Mutating a nanobody against Flavobacterium TonB

The surface covered by this nanobody lay on the energy transducer TonB from Flavobacterium. It combined a mostly loop-like stretch near the start of the target chain with a patch of strands from further along, and offered exposed backbone, hydrophobic side chains and a scattering of charges.

The target sequence, which may be one domain of the protein: MKNLFFLILLFSFQTVLSQDNESSVAAGEELIYNVTDIDVKAEFPGGMDKFYKYFMKNFVRPENRIPGKILLSFVIESDGSIKRVQVVKSDVDEAFENEAIRILKLSPKWIPAEKDGKKVRTLLFFPVNS

The starting nanobody, 125 residues long: DVQLVESGGGSVQAGGSLRLSCAASGKTSNILVFGWFRQAPGKEREGVAAGYPGVDIPYYADSVKGRFTVSLDNAENTVYLQMNSLKPEDTALYYCAATRTIIRNLLDPEKYEYWGQGTQVTVSS

Every structure here, and every gain, loss or lack of change in binding, was estimated by computation rather than measured. Residues are numbered sequentially along each chain, not by an antibody scheme.

At the start, the binder's CDR1 ran along the target's L31 to D37, CDR2 reached its L71, V88, K89 and F125, and CDR3 met its E22 to S24, I32 and R84. At each step a script mutated the incumbent, the best design so far, and the variant was compared with it.

The first step changed I to V at position 102, in CDR3, where the isoleucine rested against the target's I32 and R84. Predicted binding was weaker, and the starting design stayed. Valine only grazed those residues and the target's V75, Q86 and L123. In CDR1, T28 and S29 each lost a hydrogen bond to the target's N34, and S29 left its Y33. Valine probably fitted this largely hydrophobic spot less snugly.

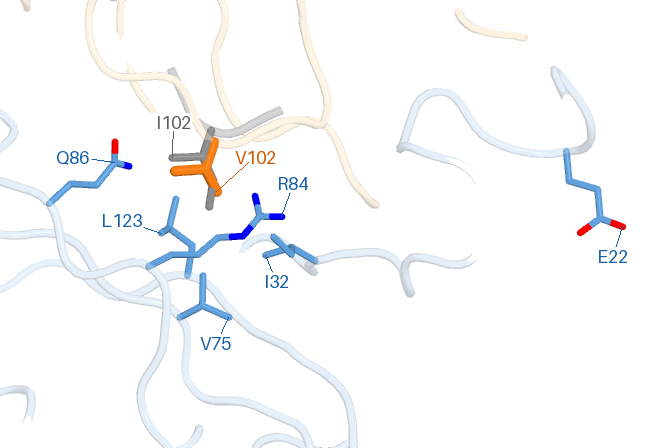
I to V at position 102, with the old side chain in gray, the new one in orange and target residues, including I32, R84 and L123, in blue. Each close-up shows one of several predicted models, with close polar atoms joined by dashes; some don't hold up in repeat predictions, and the text doesn't count them.

Next came Y to G at position 52 together with T to G at position 101. In CDR2, Y52 lay against the target's V88 and F125, while in CDR3, T101 touched its S24 and hydrogen-bonded to the backbone of its S23. The pair was predicted to impair binding severely and was dropped. No reliable bound arrangement emerged. Glycine removes a side chain and loosens the backbone, so either mutation could have been responsible.

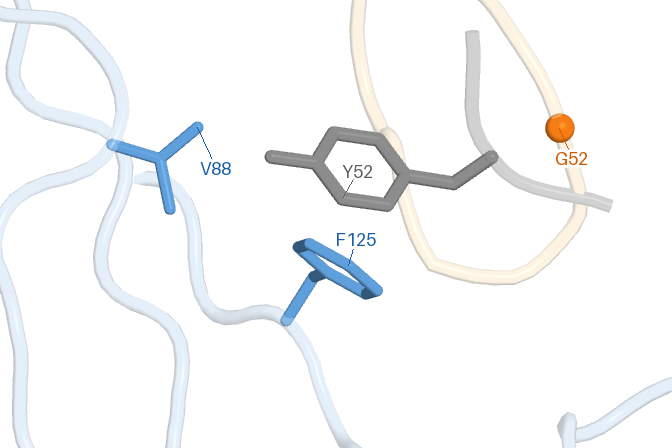
Y to G at position 52, overlaid on the incumbent's pose, with the target's V88 and F125.

The third step was S to N at position 29. This CDR1 serine sat against the target's Y33 and D37 and made backbone hydrogen bonds with its N34. Predicted binding was far weaker, so the serine remained. The variant could not be placed on the target with confidence. Asparagine is also polar but larger, suggesting that this close approach between the chains left little room.

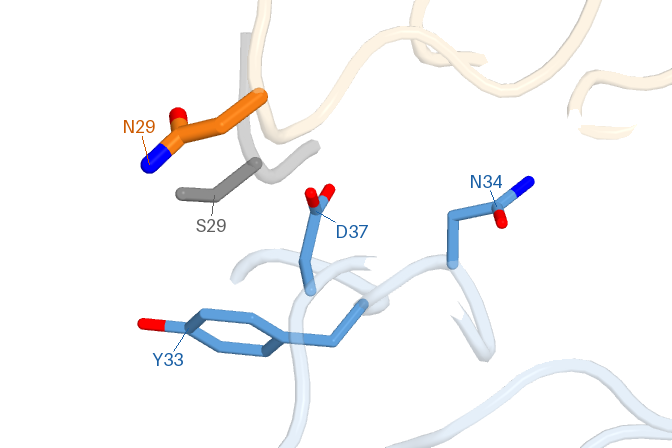
S to N at position 29, beside the target's Y33, N34 and D37.

Step four combined L to I at position 32 with I to K at position 102. The binder's L32, in CDR1, contacted the target's I32, N34 and L123, and its I102 contacted the target's I32 and R84. The combination was predicted to be strongly deleterious and was discarded. Its position on the target was uncertain. Lysine may have brought an unwelcome positive charge near the target's R84, or isoleucine's earlier branch may have disturbed CDR1, but the two were not separated.

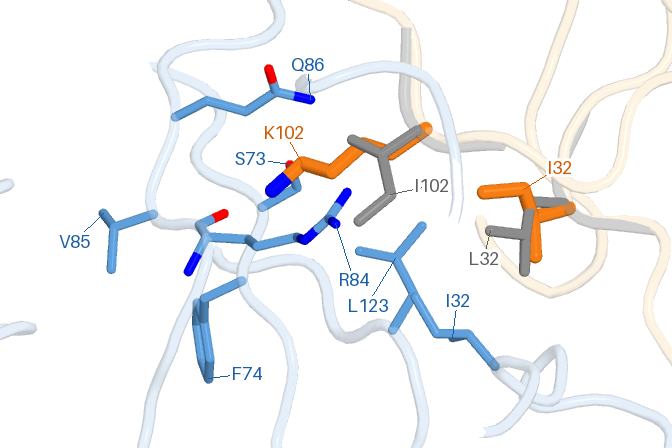
I to K at position 102 and L to I at position 32, overlaid on the incumbent's pose, with target residues including I32, R84 and L123.

Step five made R to L at position 100, a CDR3 residue that only brushed the target's L31. Predicted binding became much weaker, and the arginine was kept. There was no dependable model of the complex, and so faint an original contact did not explain the result.

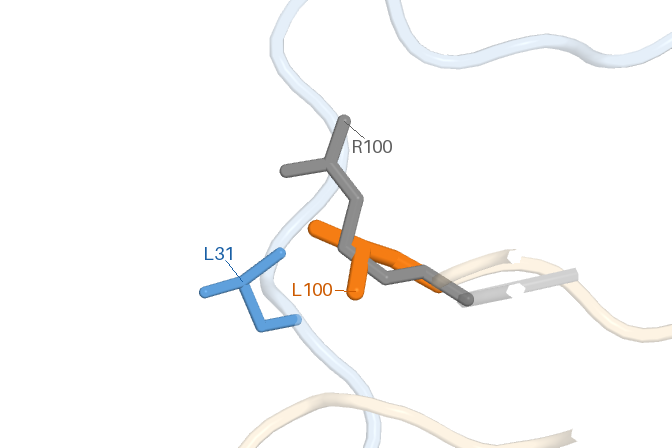
R to L at position 100, near the target's L31.

Step six tried S to P at position 29, replacing the serine that met the target's Y33, N34 and D37. This was predicted to impair binding and was not adopted. Proline kept only a glancing contact with the target's D37. The binder's T28 and N30 also lost hydrogen bonds to the target's N34 and I32, and framework residue N74 left the target's T36. Proline has no backbone NH to donate and restricts the chain's shape, which probably spoiled the pairing of the two backbones.

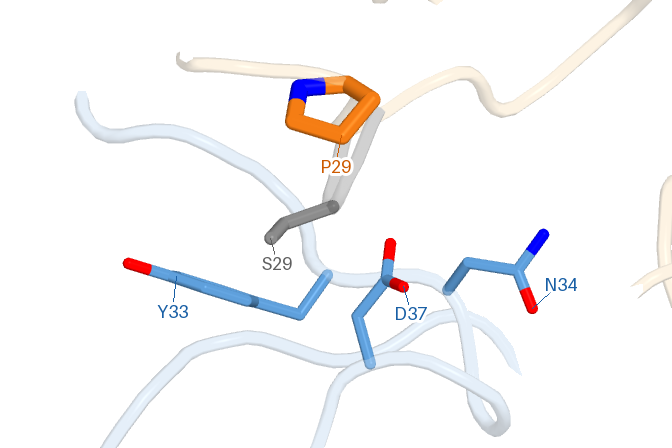
S to P at position 29, with the target's Y33, N34 and D37.

The seventh step joined N to K at position 30 with G to P at position 54. In CDR1, N30 touched the target's L31 and hydrogen-bonded to the backbone of its I32. In CDR2, G54 just reached the target's T36. Predicted binding was far weaker, leaving the incumbent unchanged. No convincing complex was found. Lysine may have been too long to reproduce the hydrogen bond, or proline may have forbidden a turn that glycine allowed.

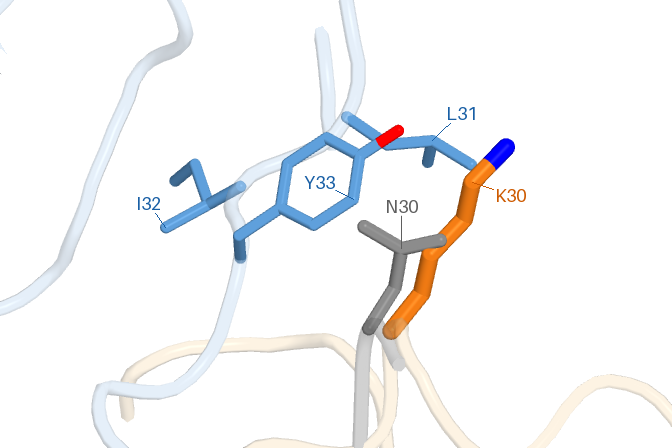
N to K at position 30, overlaid on the incumbent's pose, with the target's L31, I32 and Y33.

Step eight paired I to V at position 57 with I to P at position 102. The first isoleucine, in CDR2, leaned on the target's L71, and the second on its I32 and R84. Predicted binding was stronger, and this variant became the incumbent. V57 retained the contact with L71, while P102 kept both old partners and added the target's L123. Since valine had fared worse at position 102, any benefit there more likely came from proline's ring shape and rigidity than from smaller size. Neither mutation was tested alone, so the credit belonged to the pair.

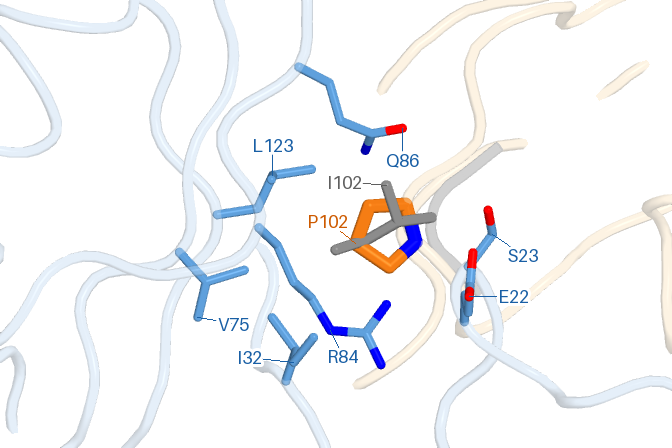
I to P at position 102, among target residues including I32, R84, Q86 and L123.

Step nine introduced S to I at position 29. In the new incumbent, the serine had its earlier contacts with the target's Y33, N34 and D37, plus a hydrogen bond to D37. The mutation was predicted to be deleterious and was set aside. Isoleucine still touched Y33 and D37 but made none of the hydrogen bonds. The binder's N30 gained contacts with those same two residues, yet T28 and P53 lost the target's N34, and R100 lost its L31. A bulky side chain without a hydroxyl apparently shifted the loop.

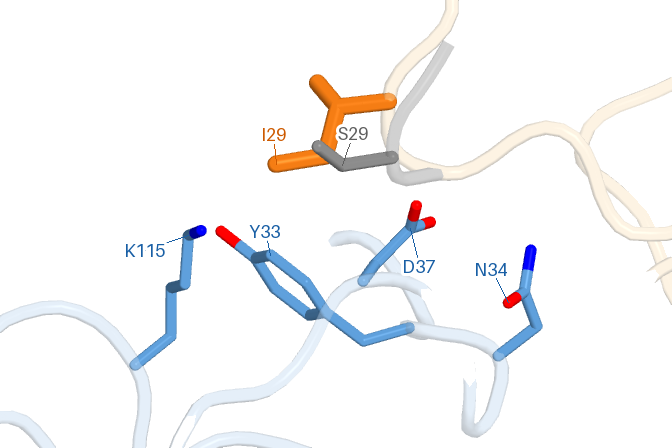
S to I at position 29, with the target's Y33, N34, D37 and K115.

The tenth step was R to M at position 100, where the arginine now lay more firmly against the target's L31. This was predicted to impair binding greatly, so arginine stayed. As with leucine, the binder found no trustworthy placement. Two hydrophobic replacements had fared badly despite the hydrophobic neighbor, hinting that arginine's charged, hydrogen-bonding tip mattered, perhaps to the binder's own loop structure.

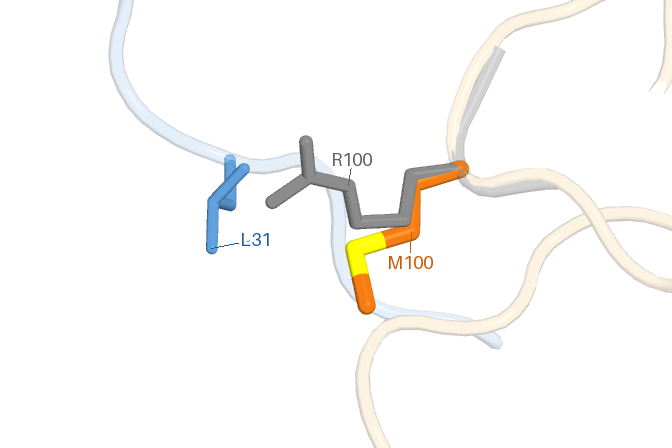
R to M at position 100, overlaid on the incumbent's pose, near the target's L31.

Step eleven made L to P at position 106, a CDR3 residue with no lasting contact with the target. The mutation was predicted to improve binding and joined the incumbent. Proline made no consistent contact either, but backbone hydrogen bonds appeared from the binder's P102 and R104 to the target's Q86, and the starting design's bond from P58 to the target's K89 returned. Proline may have stiffened CDR3 in a shape that suited the target's strand.

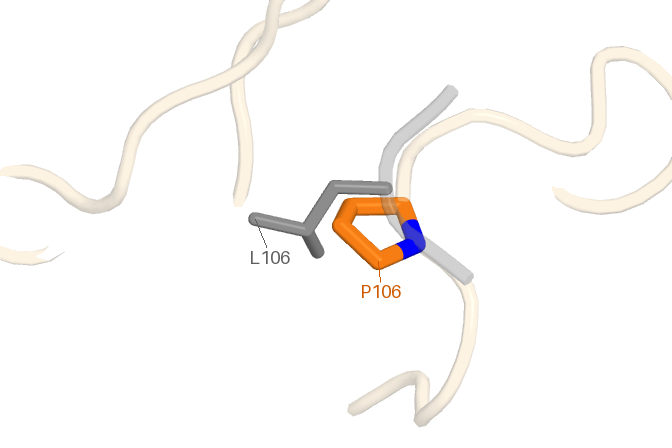
L to P at position 106, with no target residue near enough to be drawn.

Step twelve changed V to I at position 33, a CDR1 residue that also lacked a regular partner on the target. Predicted binding was stronger, and the mutation was carried forward. The isoleucine likewise stayed out of the interface, while the binder's T101 gained a hydrogen bond to the backbone of the target's V25. The extra carbon may have filled space within the nanobody and nudged CDR3.

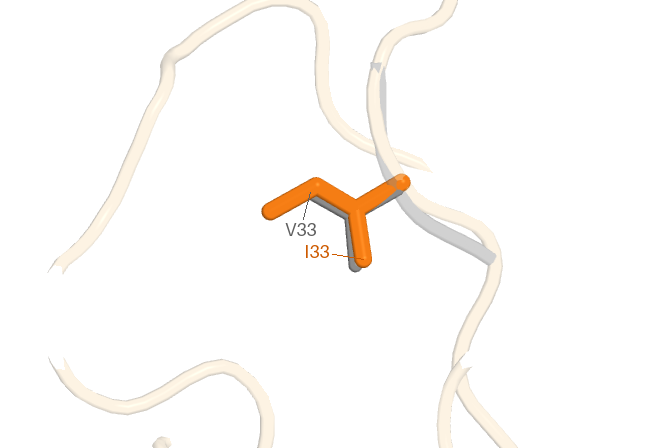
V to I at position 33, with no target residue in range.

Step thirteen was A in place of the CDR2 proline that sat against the target's N34, that is, P to A at position 53. It was predicted to be strongly deleterious, and the incumbent stood. Alanine still touched N34, the binder's V57 gained contact with the target's K89, and its Y59 hydrogen-bonded to the backbone of the target's V88. These contacts did not explain the loss, though CDR2 may have relied on proline's rigidity.

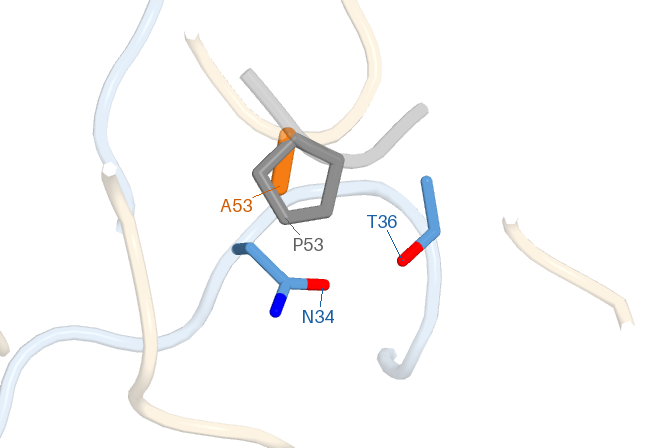
P to A at position 53, beside the target's N34 and T36.

Step fourteen combined N to G at position 30 with P to A at position 53. The asparagine contacted the target's L31 and I32 and hydrogen-bonded to the latter's backbone, while the proline met the target's N34. Predicted binding was weaker, and neither mutation was kept. Both new residues only skimmed the target. V57 and Y59 gained the same contacts as before, but T28 and S29 each lost a hydrogen bond to the target's N34, and S29 left its Y33. Removing the asparagine probably loosened CDR1, though the contacts did not show why the penalty was smaller than for the alanine alone.

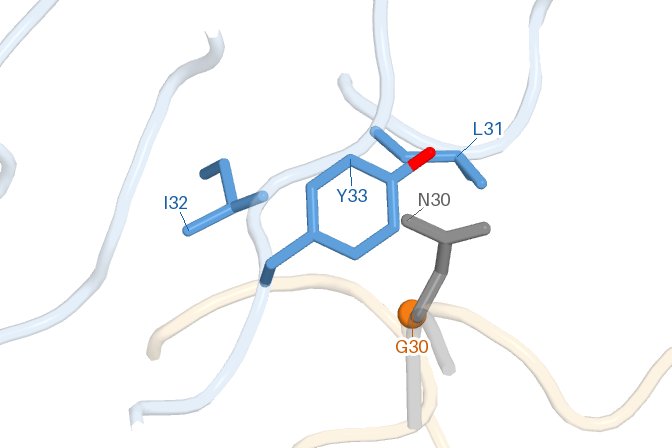
N to G at position 30, with the target's L31, I32 and Y33.

Step fifteen brought S to I at position 29 together with E to D at position 113. The serine held the target's Y33, N34 and D37, and the CDR3 glutamate lightly touched its S24 and A26. The pair was predicted to impair binding and was not retained. Aspartate had no persistent contact, and isoleucine again lost serine's hydrogen bonds, with T28, P53 and R100 losing the same contacts as in step nine. That repetition suggested isoleucine was the main cause, although aspartate's share was unknown.

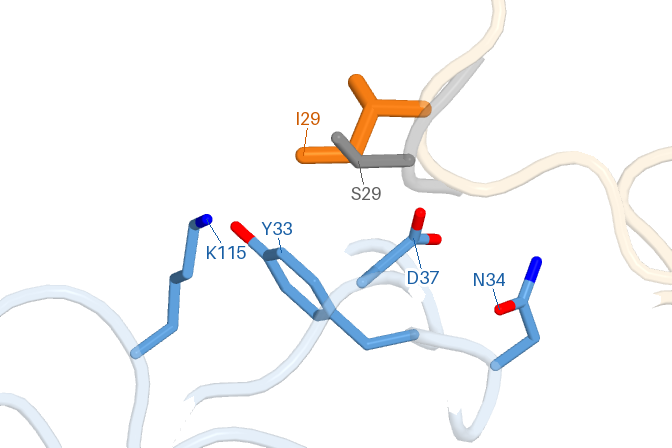
S to I at position 29, near the target's Y33, N34, D37 and K115.

The best design was therefore the incumbent from step twelve, carrying V to I at position 33, I to V at position 57, I to P at position 102 and L to P at position 106. Its predicted binding was far stronger than the starting design's, and its interface was modelled with confidence.

The final sequence: DVQLVESGGGSVQAGGSLRLSCAASGKTSNILIFGWFRQAPGKEREGVAAGYPGVDVPYYADSVKGRFTVSLDNAENTVYLQMNSLKPEDTALYYCAATRTPIRNPLDPEKYEYWGQGTQVTVSS

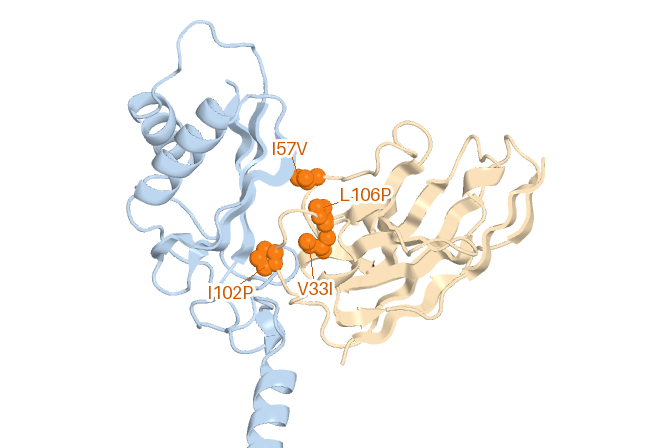
The whole final complex, with the target in pale blue, the binder in pale orange and side chains that differ from the start as orange spheres.

Against this target, the predictions favored a CDR1 held close to the loop around the target's N34. The binder's T28, S29 and I31 hydrogen-bonded to that residue through their backbones, N30 bonded to the backbone of the target's I32, and the binder's L32 supplied hydrophobic contact. Position 29 was best served by small, polar serine, which also bonded to the target's D37. In CDR2, the predictions favored proline at 53, with the aromatic and hydrophobic Y52, V55, V57 and Y59 covering the target's L71, V88, K89 and F125.

In CDR3, the favored design had arginine at 100, threonine at 101 bonding to the target's V25 backbone, and proline at 102 against the target's I32, R84 and L123, with R104 bonding to the target's V87 backbone. Behind the interface, proline at 106 and isoleucine at 33 were each predicted to help. The predictions argued against asparagine, proline or isoleucine at 29, leucine or methionine at 100, alanine at 53 and valine at 102. Glycine at 30, 52 or 101 and lysine at 30 or 102 were also disfavored, but were only seen alongside other mutations.